The starting design is an antibody Fv, made of heavy-chain (HC) and light-chain (LC) variable domains, set against a helix-turn-helix transcriptional regulator from Lactobacillales.

Target sequence: MNKYRVAELRKKRGWTQEVLAEKANITVRTIQRIENGTDVSLDTLASISNALLVPVSELFERIDEEAKEVEIMDMSKTAYSTEI

Starting design: VH: EVQLQESGPSLVKPSQTLSLTCSVTGDSITNDDWSWIRKFPGNKLEYMGYISKNGNTYYHPSLKSRISITRDTSKNQYYLQLNSVTTEDTATYYCASFSGDVWGAGTTVTVSS VL: DIVLTQSPATLSVTPGDSVSLSCRASQSVDSELHWYQQKSHESPRLLIKYANELDSGIPSRFSGSGSGTDFTLSINSVETEDFGMYFCQQVYYNPLTFGGGTKLEIK

In silico complex, binder last:
Amino acid sequence: MNKYRVAELRKKRGWTQEVLAEKANITVRTIQRIENGTDVSLDTLASISNALLVPVSELFERIDEEAKEVEIMDMSKTAYSTEI
Amino acid sequence: EVQLQESGPSLVKPSQTLSLTCSVTGDSITNDDWSWIRKFPGNKLEYMGYISKNGNTYYHPSLKSRISITRDTSKNQYYLQLNSVTTEDTATYYCASFSGDVWGAGTTVTVSS
Amino acid sequence: DIVLTQSPATLSVTPGDSVSLSCRASQSVDSELHWYQQKSHESPRLLIKYANELDSGIPSRFSGSGSGTDFTLSINSVETEDFGMYFCQQVYYNPLTFGGGTKLEIK
Repeated sequence: MNKYRVAELRKKRGWTQEVLAEKANITVRTIQRIENGTDVSLDTLASISNALLVPVSELFERIDEEAKEVEIMDMSKTAYSTEI
Repeated sequence: EVQLQESGPSLVKPSQTLSLTCSVTGDSITNDDWSWIRKFPGNKLEYMGYISKNGNTYYHPSLKSRISITRDTSKNQYYLQLNSVTTEDTATYYCASFSGDVWGAGTTVTVSS
Repeated sequence: DIVLTQSPATLSVTPGDSVSLSCRASQSVDSELHWYQQKSHESPRLLIKYANELDSGIPSRFSGSGSGTDFTLSINSVETEDFGMYFCQQVYYNPLTFGGGTKLEIK
């Protein structure tokens, strides 16, 4: 279910897992577990996204376009309901 | 099947360097990350640092100025060096795999004049 | 540094009792918490990894639960070989830190 782009984004910057761990202020083992697909809390993902300077949403693997479109529509419905 | 054994002096004088060896059998030290951990009198455990499979190190910030962890892959050993010891460094020292699933028996080091 | 507070400091029980040992972190460590047993004159023994994963070869009477800041090690029907020290360790933040321990002793 959760497949994270953490390894991709880290390697794009030329960072080792140790460098990302230091920048995120978490252990390298936690980075390794995340990159191997272990589910972690949103707080952990937020720490990593802040270290990578990307929104948390960029950490999620591309599921497919239909799933993304449904999620975007749900956000729009929530905003629309608030207006009404 | 993986086994770790600490070796080194049991008595070190203040201001000297503490040097310990961890001998690893049953696997190559290049296949895992390896830790040094110590237990003070009074049952307080402190994680000192590790050396990764790639040879990179991490050190506890309070020890960073005087600790060194190195390895010799040809001997399948990794080492702890702690400079400028004081009586507060008296402890039982353990080598362990990073995961904590394999530990050496521990070696007690007393720092005393 | 993350402070792990273990309670109680000492727990006196009779073999056959079921017990729970507490570990509280000063801030969330997600599920990145291990439990160790250390008997007299022995090295630490990994019991539970990542809050609730029983390590290989550990008896099923041991279990772990919790996440965030509050963690529990449970021992169902304590056996005589279970007496000793129990430590939690967080592996989320550097530096890695241990709790102060709980002594499990015979009443």

Residues are numbered sequentially along each chain, not by an antibody scheme. All structures and binding outcomes described here are computed, and none has been measured.

The light chain makes most of the contacts. Its third binding loop, CDR-L3, lies along target Asn25, Ile26 and Thr27, where LC Val91 and Tyr92 form hydrogen bonds through their backbones. LC Asp30 reaches target Ser41 and Thr44. Two arginines project from a target helix: Arg33 meets LC Glu32 and Tyr50, while Arg29 meets HC Asp33 and Phe98. Each mutant is built on the best design so far, the incumbent, and compared with it.

The first mutation is HC aspartate 33 to asparagine, in CDR-H1, where the aspartate forms a salt bridge with target Arg29. The change is predicted to impair binding, and the mutant cannot be placed reliably on the target. Asparagine has nearly the same shape but no charge, which suggests that the attraction to the arginine matters.

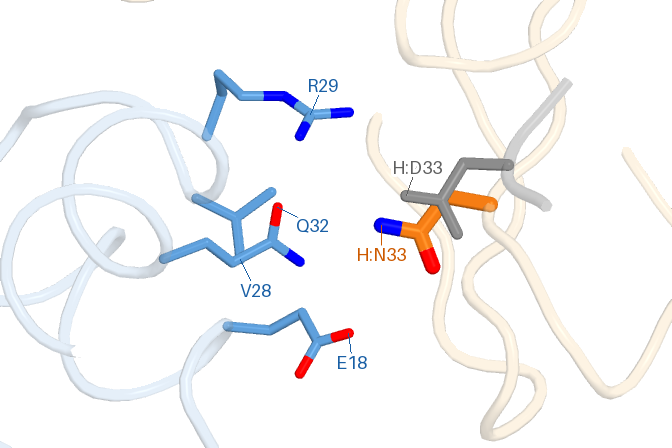
HC aspartate 33 to asparagine near target Glu18, Val28, Arg29 and Gln32, with the old side chain gray, the new one orange and the target's residues blue. These views use one predicted model apiece and draw its polar contacts as dashes; only those that persist from model to model count as bonds in the text.

In CDR-L3, Tyr93 rests against target Asn25, and the next mutant changes LC tyrosine 93 to alanine. The modelled interface improves greatly, making this the incumbent. Alanine only grazes target Asn25, Ile26 and Thr27, but LC Glu32 now presses against target Thr30, and the backbone of LC Val91 gains a hydrogen bond to that threonine. Removing the bulky ring probably lets the neighboring residues settle closer.

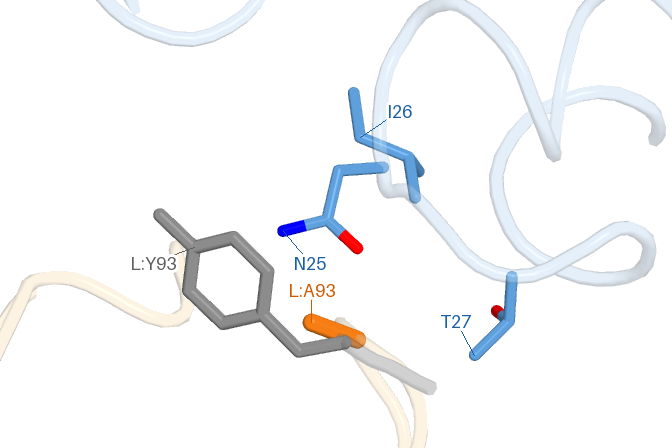
LC tyrosine 93 to alanine, beside target Asn25, Ile26 and Thr27.

LC aspartate 30 to tyrosine alters a CDR-L1 residue that hydrogen-bonds to the backbone of target Ser41 and the side chains of Ser41 and Thr44. Predicted binding is severely impaired. No dependable binding arrangement emerges, and a large neutral ring is presumably a poor substitute for a compact carboxylate among these polar groups.

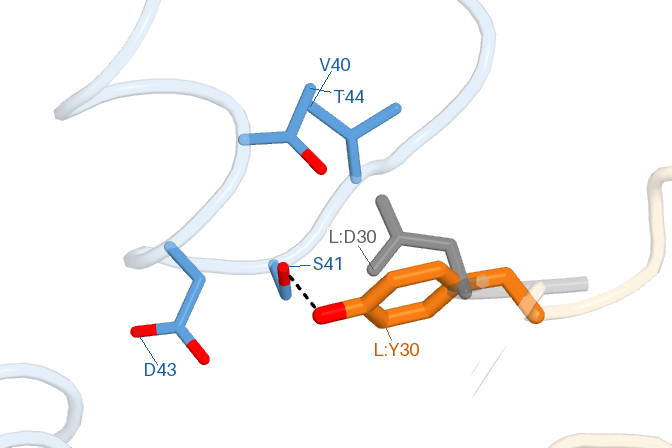
LC aspartate 30 to tyrosine, with target Val40, Ser41, Asp43 and Thr44.

LC valine 91 to glutamate changes a residue whose backbone bonds to target Thr27 and Thr30. Here the modelled interface improves, and the mutant becomes the incumbent. The backbone bonds persist and the longer side chain lies against target Arg29, although LC Glu32 loses its hydrogen bond to target Thr30. Negative charge near the arginine may help, but no salt bridge is seen.

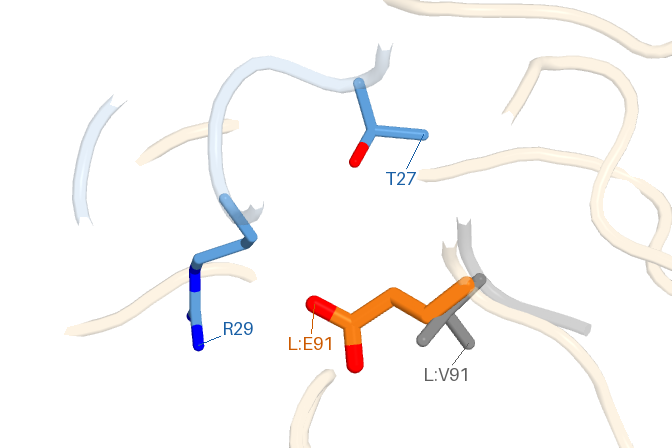
LC valine 91 to glutamate, near target Thr27 and Arg29.

Next comes LC aspartate 30 to threonine, replacing the carboxylate that engages target Ser41 and Thr44. The modelled interface deteriorates sharply, and the position of the Fv becomes uncertain. Threonine can form hydrogen bonds, but its short, branched, uncharged side chain probably cannot reproduce those of aspartate.

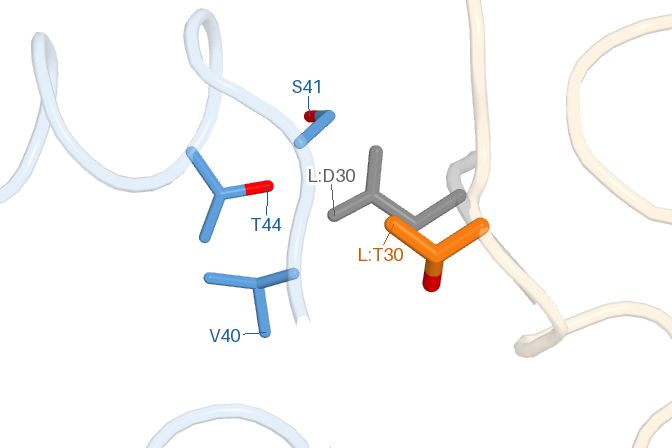
LC aspartate 30 to threonine, facing target Val40, Ser41 and Thr44.

HC aspartate 33 to tryptophan puts a large aromatic group in place of the salt-bridge partner of target Arg29. This is predicted to impair binding. Tryptophan lies against target Val28 and Arg29, while LC Tyr92 loses contact with target Thr30. As with asparagine, the charge is gone, and the added surface apparently does not compensate.

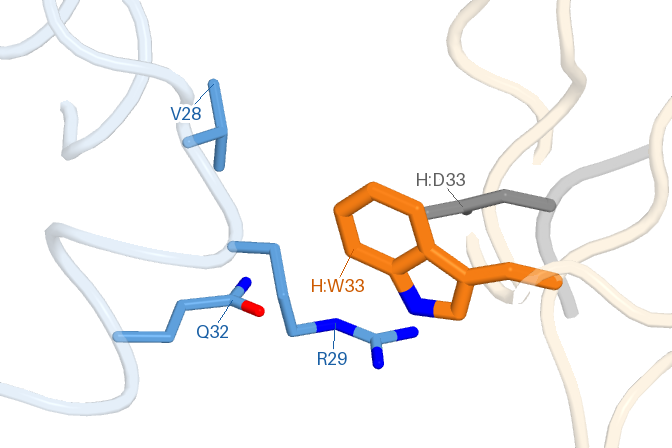
HC aspartate 33 to tryptophan, alongside target Val28, Arg29 and Gln32.

In CDR-H2, HC asparagine 54 to serine shortens a side chain that only brushes target Glu18. Predicted binding is essentially unchanged, so the incumbent stays. Serine makes the same glancing contact, as might be expected at the rim of an interface.

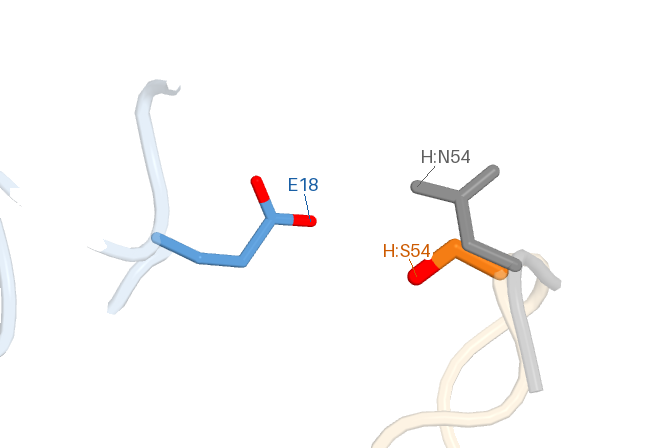
HC asparagine 54 to serine, near target Glu18.

LC aspartate 30 to glycine removes the side chain bonded to target Ser41 and Thr44 altogether. The result is a large deterioration of the modelled interface. Glycine scarcely reaches either residue. LC Ser28 and Tyr92 gain hydrogen bonds to target Asp43 and Ser47, respectively, but LC Glu32 loses its packing against target Arg33, and LC Glu91 and Tyr92 lose contacts with target Thr30. The aspartate seems to help hold the whole light chain in register.

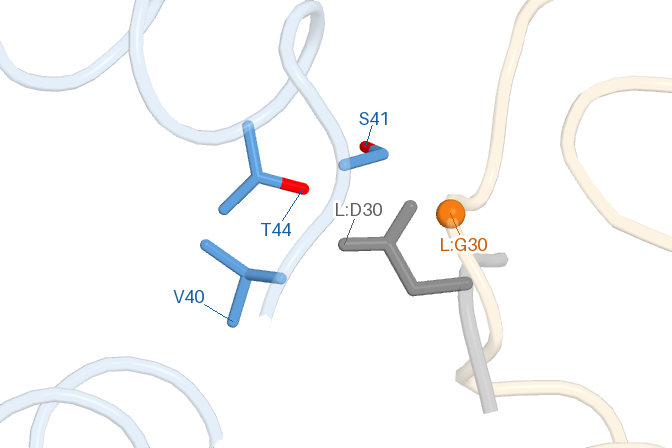
LC aspartate 30 to glycine, opposite target Val40, Ser41 and Thr44.

HC phenylalanine 98 to tyrosine adds a hydroxyl to the CDR-H3 ring that lies against target Arg29. The mutation is predicted to improve binding and joins the incumbent. Tyrosine makes the same contact with no new hydrogen bond, so the contacts do not explain the gain. A more polar ring may simply suit these charged surroundings.

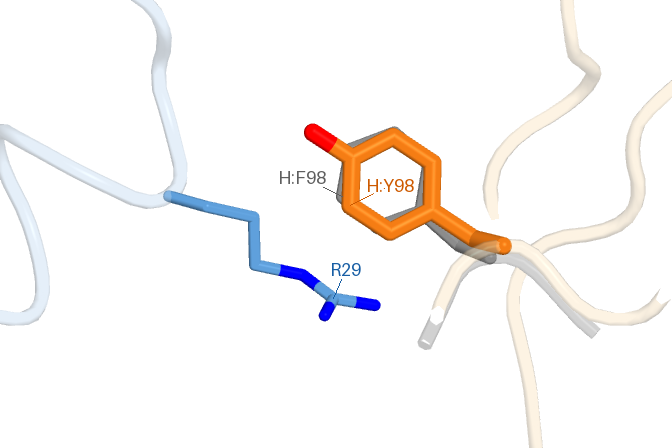
HC phenylalanine 98 to tyrosine, next to target Arg29.

In the incumbent, LC Glu32 forms a salt bridge with target Arg33, leans on target Thr30 and once again hydrogen-bonds to it. With LC glutamate 32 to leucine, the modelled interface deteriorates badly. Leucine touches target Arg29, Thr30 and Arg33, and the backbone bond to Thr30 passes from LC Glu91 to LC Tyr92. Nonpolar contact probably cannot make up for leaving an arginine and a hydroxyl without their polar partner.

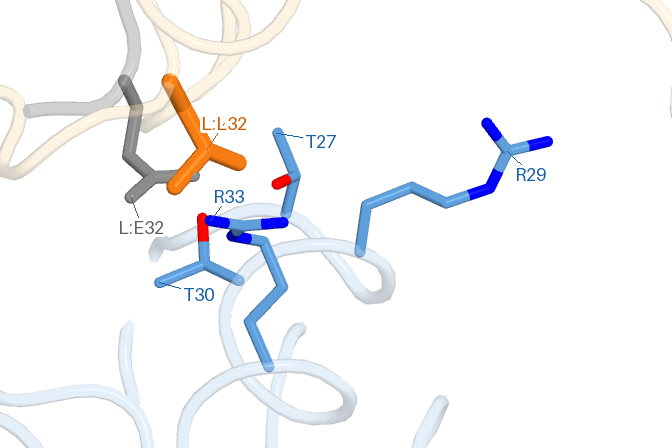
LC glutamate 32 to leucine, among target Thr27, Arg29, Thr30 and Arg33.

HC serine 99 to aspartate introduces a charge at a CDR-H3 position that has no consistent contact with the target. The modelled interface holds about level, and the mutation is not kept. The aspartate does form a salt bridge with target Arg29. With HC Asp33 and LC Glu91 already nearby, another acid may have little to add.

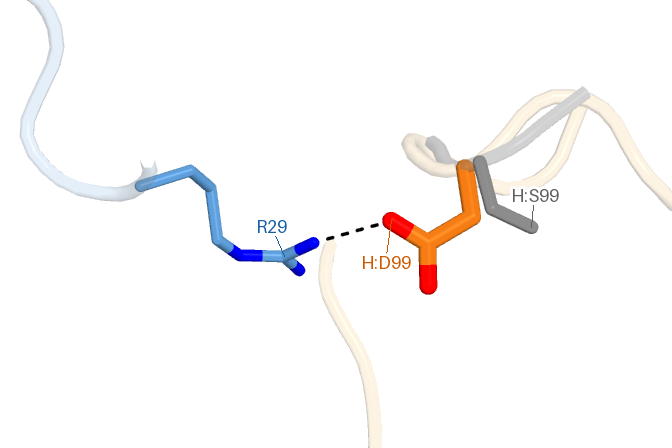
HC serine 99 to aspartate, with target Arg29.

Back in CDR-L3, LC asparagine 94 to leucine replaces a residue that skims target Asn25 and Thr27. There is no clear change in predicted binding, and asparagine stays. Leucine sits more fully against Thr27, but this extra contact appears to count for little.

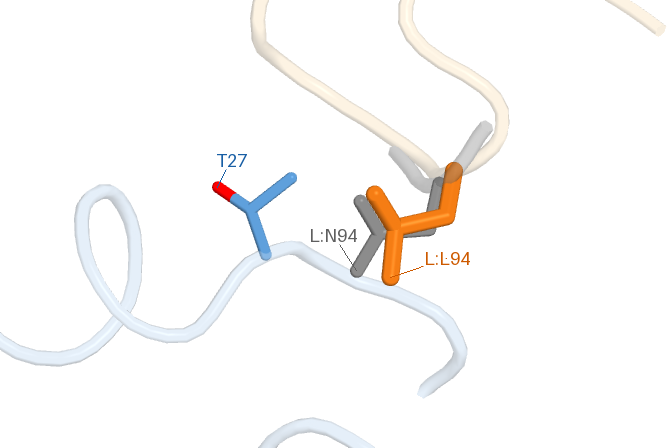
LC asparagine 94 to leucine, beside target Thr27.

HC asparagine 54 to lysine places a positive charge where there was only faint contact with target Glu18. Predicted binding stays much the same, as does the incumbent. Lysine forms a salt bridge with Glu18, yet at the rim, competition from water and the cost of restraining a flexible side chain may cancel the benefit.

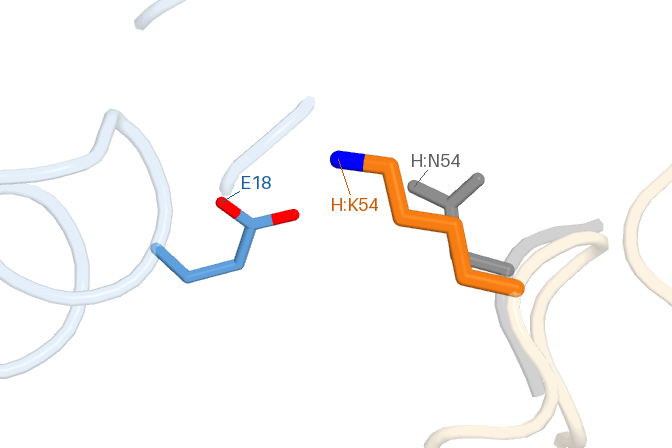
HC asparagine 54 to lysine, facing target Glu18.

HC asparagine 31 to serine changes a CDR-H1 residue with no lasting target contact. The modelled interface is about as good as before, and the mutant is set aside. Serine makes no lasting contact either, which likely explains the indifference.

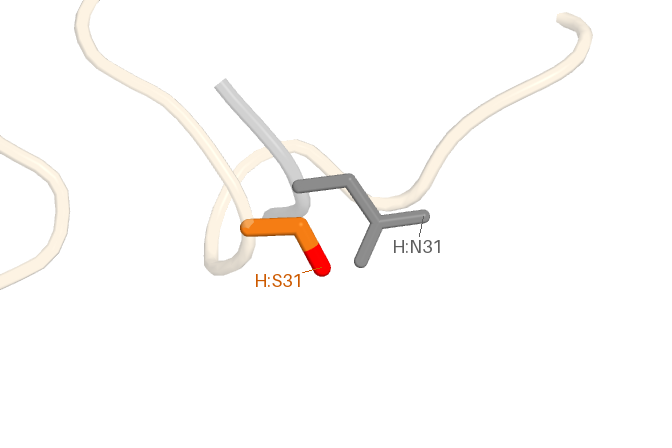
HC asparagine 31 to serine, with no target residue close enough to be drawn.

LC asparagine 94 to glutamine lengthens the amide side chain that lightly touches target Asn25 and Thr27. This neither improves nor impairs predicted binding appreciably, so it is not carried forward. Like leucine, glutamine rests against Thr27, suggesting that the position tolerates polar and nonpolar side chains alike.

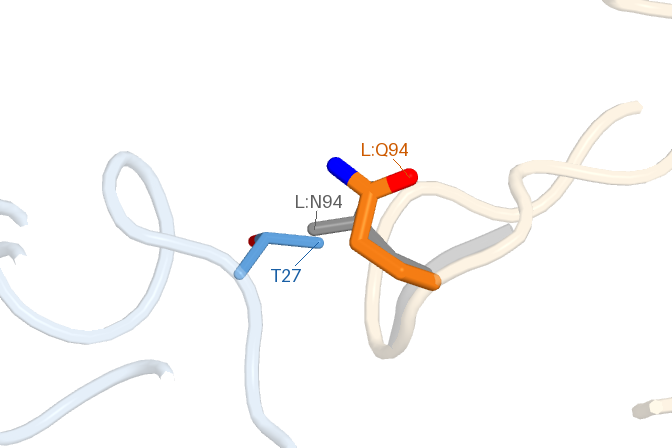
LC asparagine 94 to glutamine, next to target Thr27.

LC aspartate 30 to asparagine keeps the shape of the residue bonded to target Ser41 and Thr44 but removes its charge. The modelled interface deteriorates, though less than with tyrosine, threonine or glycine. Asparagine retains the hydrogen bonds and also touches target Val40. Shape seems to supply part of what this position needs, with a charged carboxylate probably accepting those bonds more strongly than an amide.

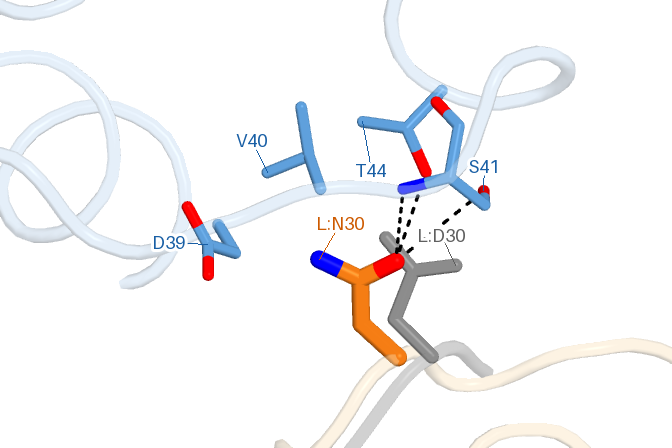
LC aspartate 30 to asparagine, with target Asp39, Val40, Ser41 and Thr44.

HC aspartate 33 to glutamate lengthens the acid paired with target Arg29. Predicted binding is comparable, and the incumbent keeps its aspartate. The salt bridge survives, and HC Asn54 gains a hydrogen bond to target Glu18. Set beside asparagine and tryptophan, this suggests that charge matters more here than exact length.

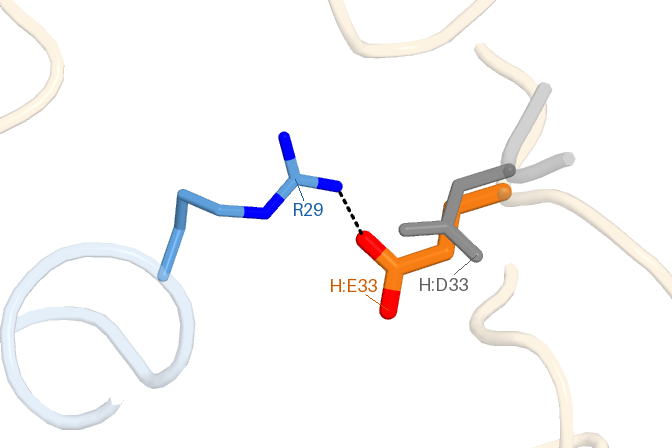
HC aspartate 33 to glutamate, near target Arg29.

The best design overall carries three mutations: LC tyrosine 93 to alanine, LC valine 91 to glutamate and HC phenylalanine 98 to tyrosine. It is predicted to bind far better than the starting design, and its interface is modelled with confidence.

Final design: VH: EVQLQESGPSLVKPSQTLSLTCSVTGDSITNDDWSWIRKFPGNKLEYMGYISKNGNTYYHPSLKSRISITRDTSKNQYYLQLNSVTTEDTATYYCASYSGDVWGAGTTVTVSS VL: DIVLTQSPATLSVTPGDSVSLSCRASQSVDSELHWYQQKSHESPRLLIKYANELDSGIPSRFSGSGSGTDFTLSINSVETEDFGMYFCQQEYANPLTFGGGTKLEIK

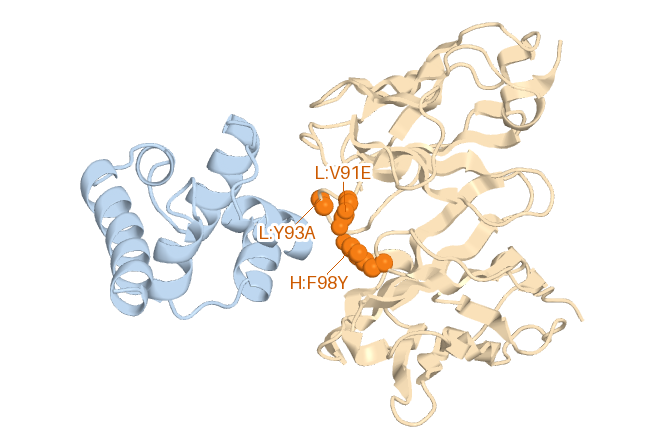
The whole final complex, with the target pale blue, the binder pale orange and the side chains that differ from the start as orange spheres.

Against this target, the predictions favor well-placed acidic side chains. LC position 30 needs aspartate, above every alternative tried, to engage target Ser41 and Thr44. LC position 32 favors glutamate for target Arg33 and Thr30, with LC Tyr50 also lying against that arginine. Target Arg29 is best served by aspartate or glutamate at HC position 33, tyrosine over phenylalanine at HC position 98, and glutamate over valine at LC position 91.

In CDR-L3, the predictions favor small alanine over bulky tyrosine at LC position 93, apparently so that the backbone of LC Glu91 can reach target Thr30 as well as Thr27. LC Tyr92, which was never varied, bonds to target Thr27 and Thr44 and rests against Ile26. The changes to avoid are those that neutralize LC Asp30, LC Glu32 or HC Asp33, even when the replacement offers new contacts. Extra salt bridges from HC positions 54 and 99, or closer packing from LC position 94, bring no clear predicted gain.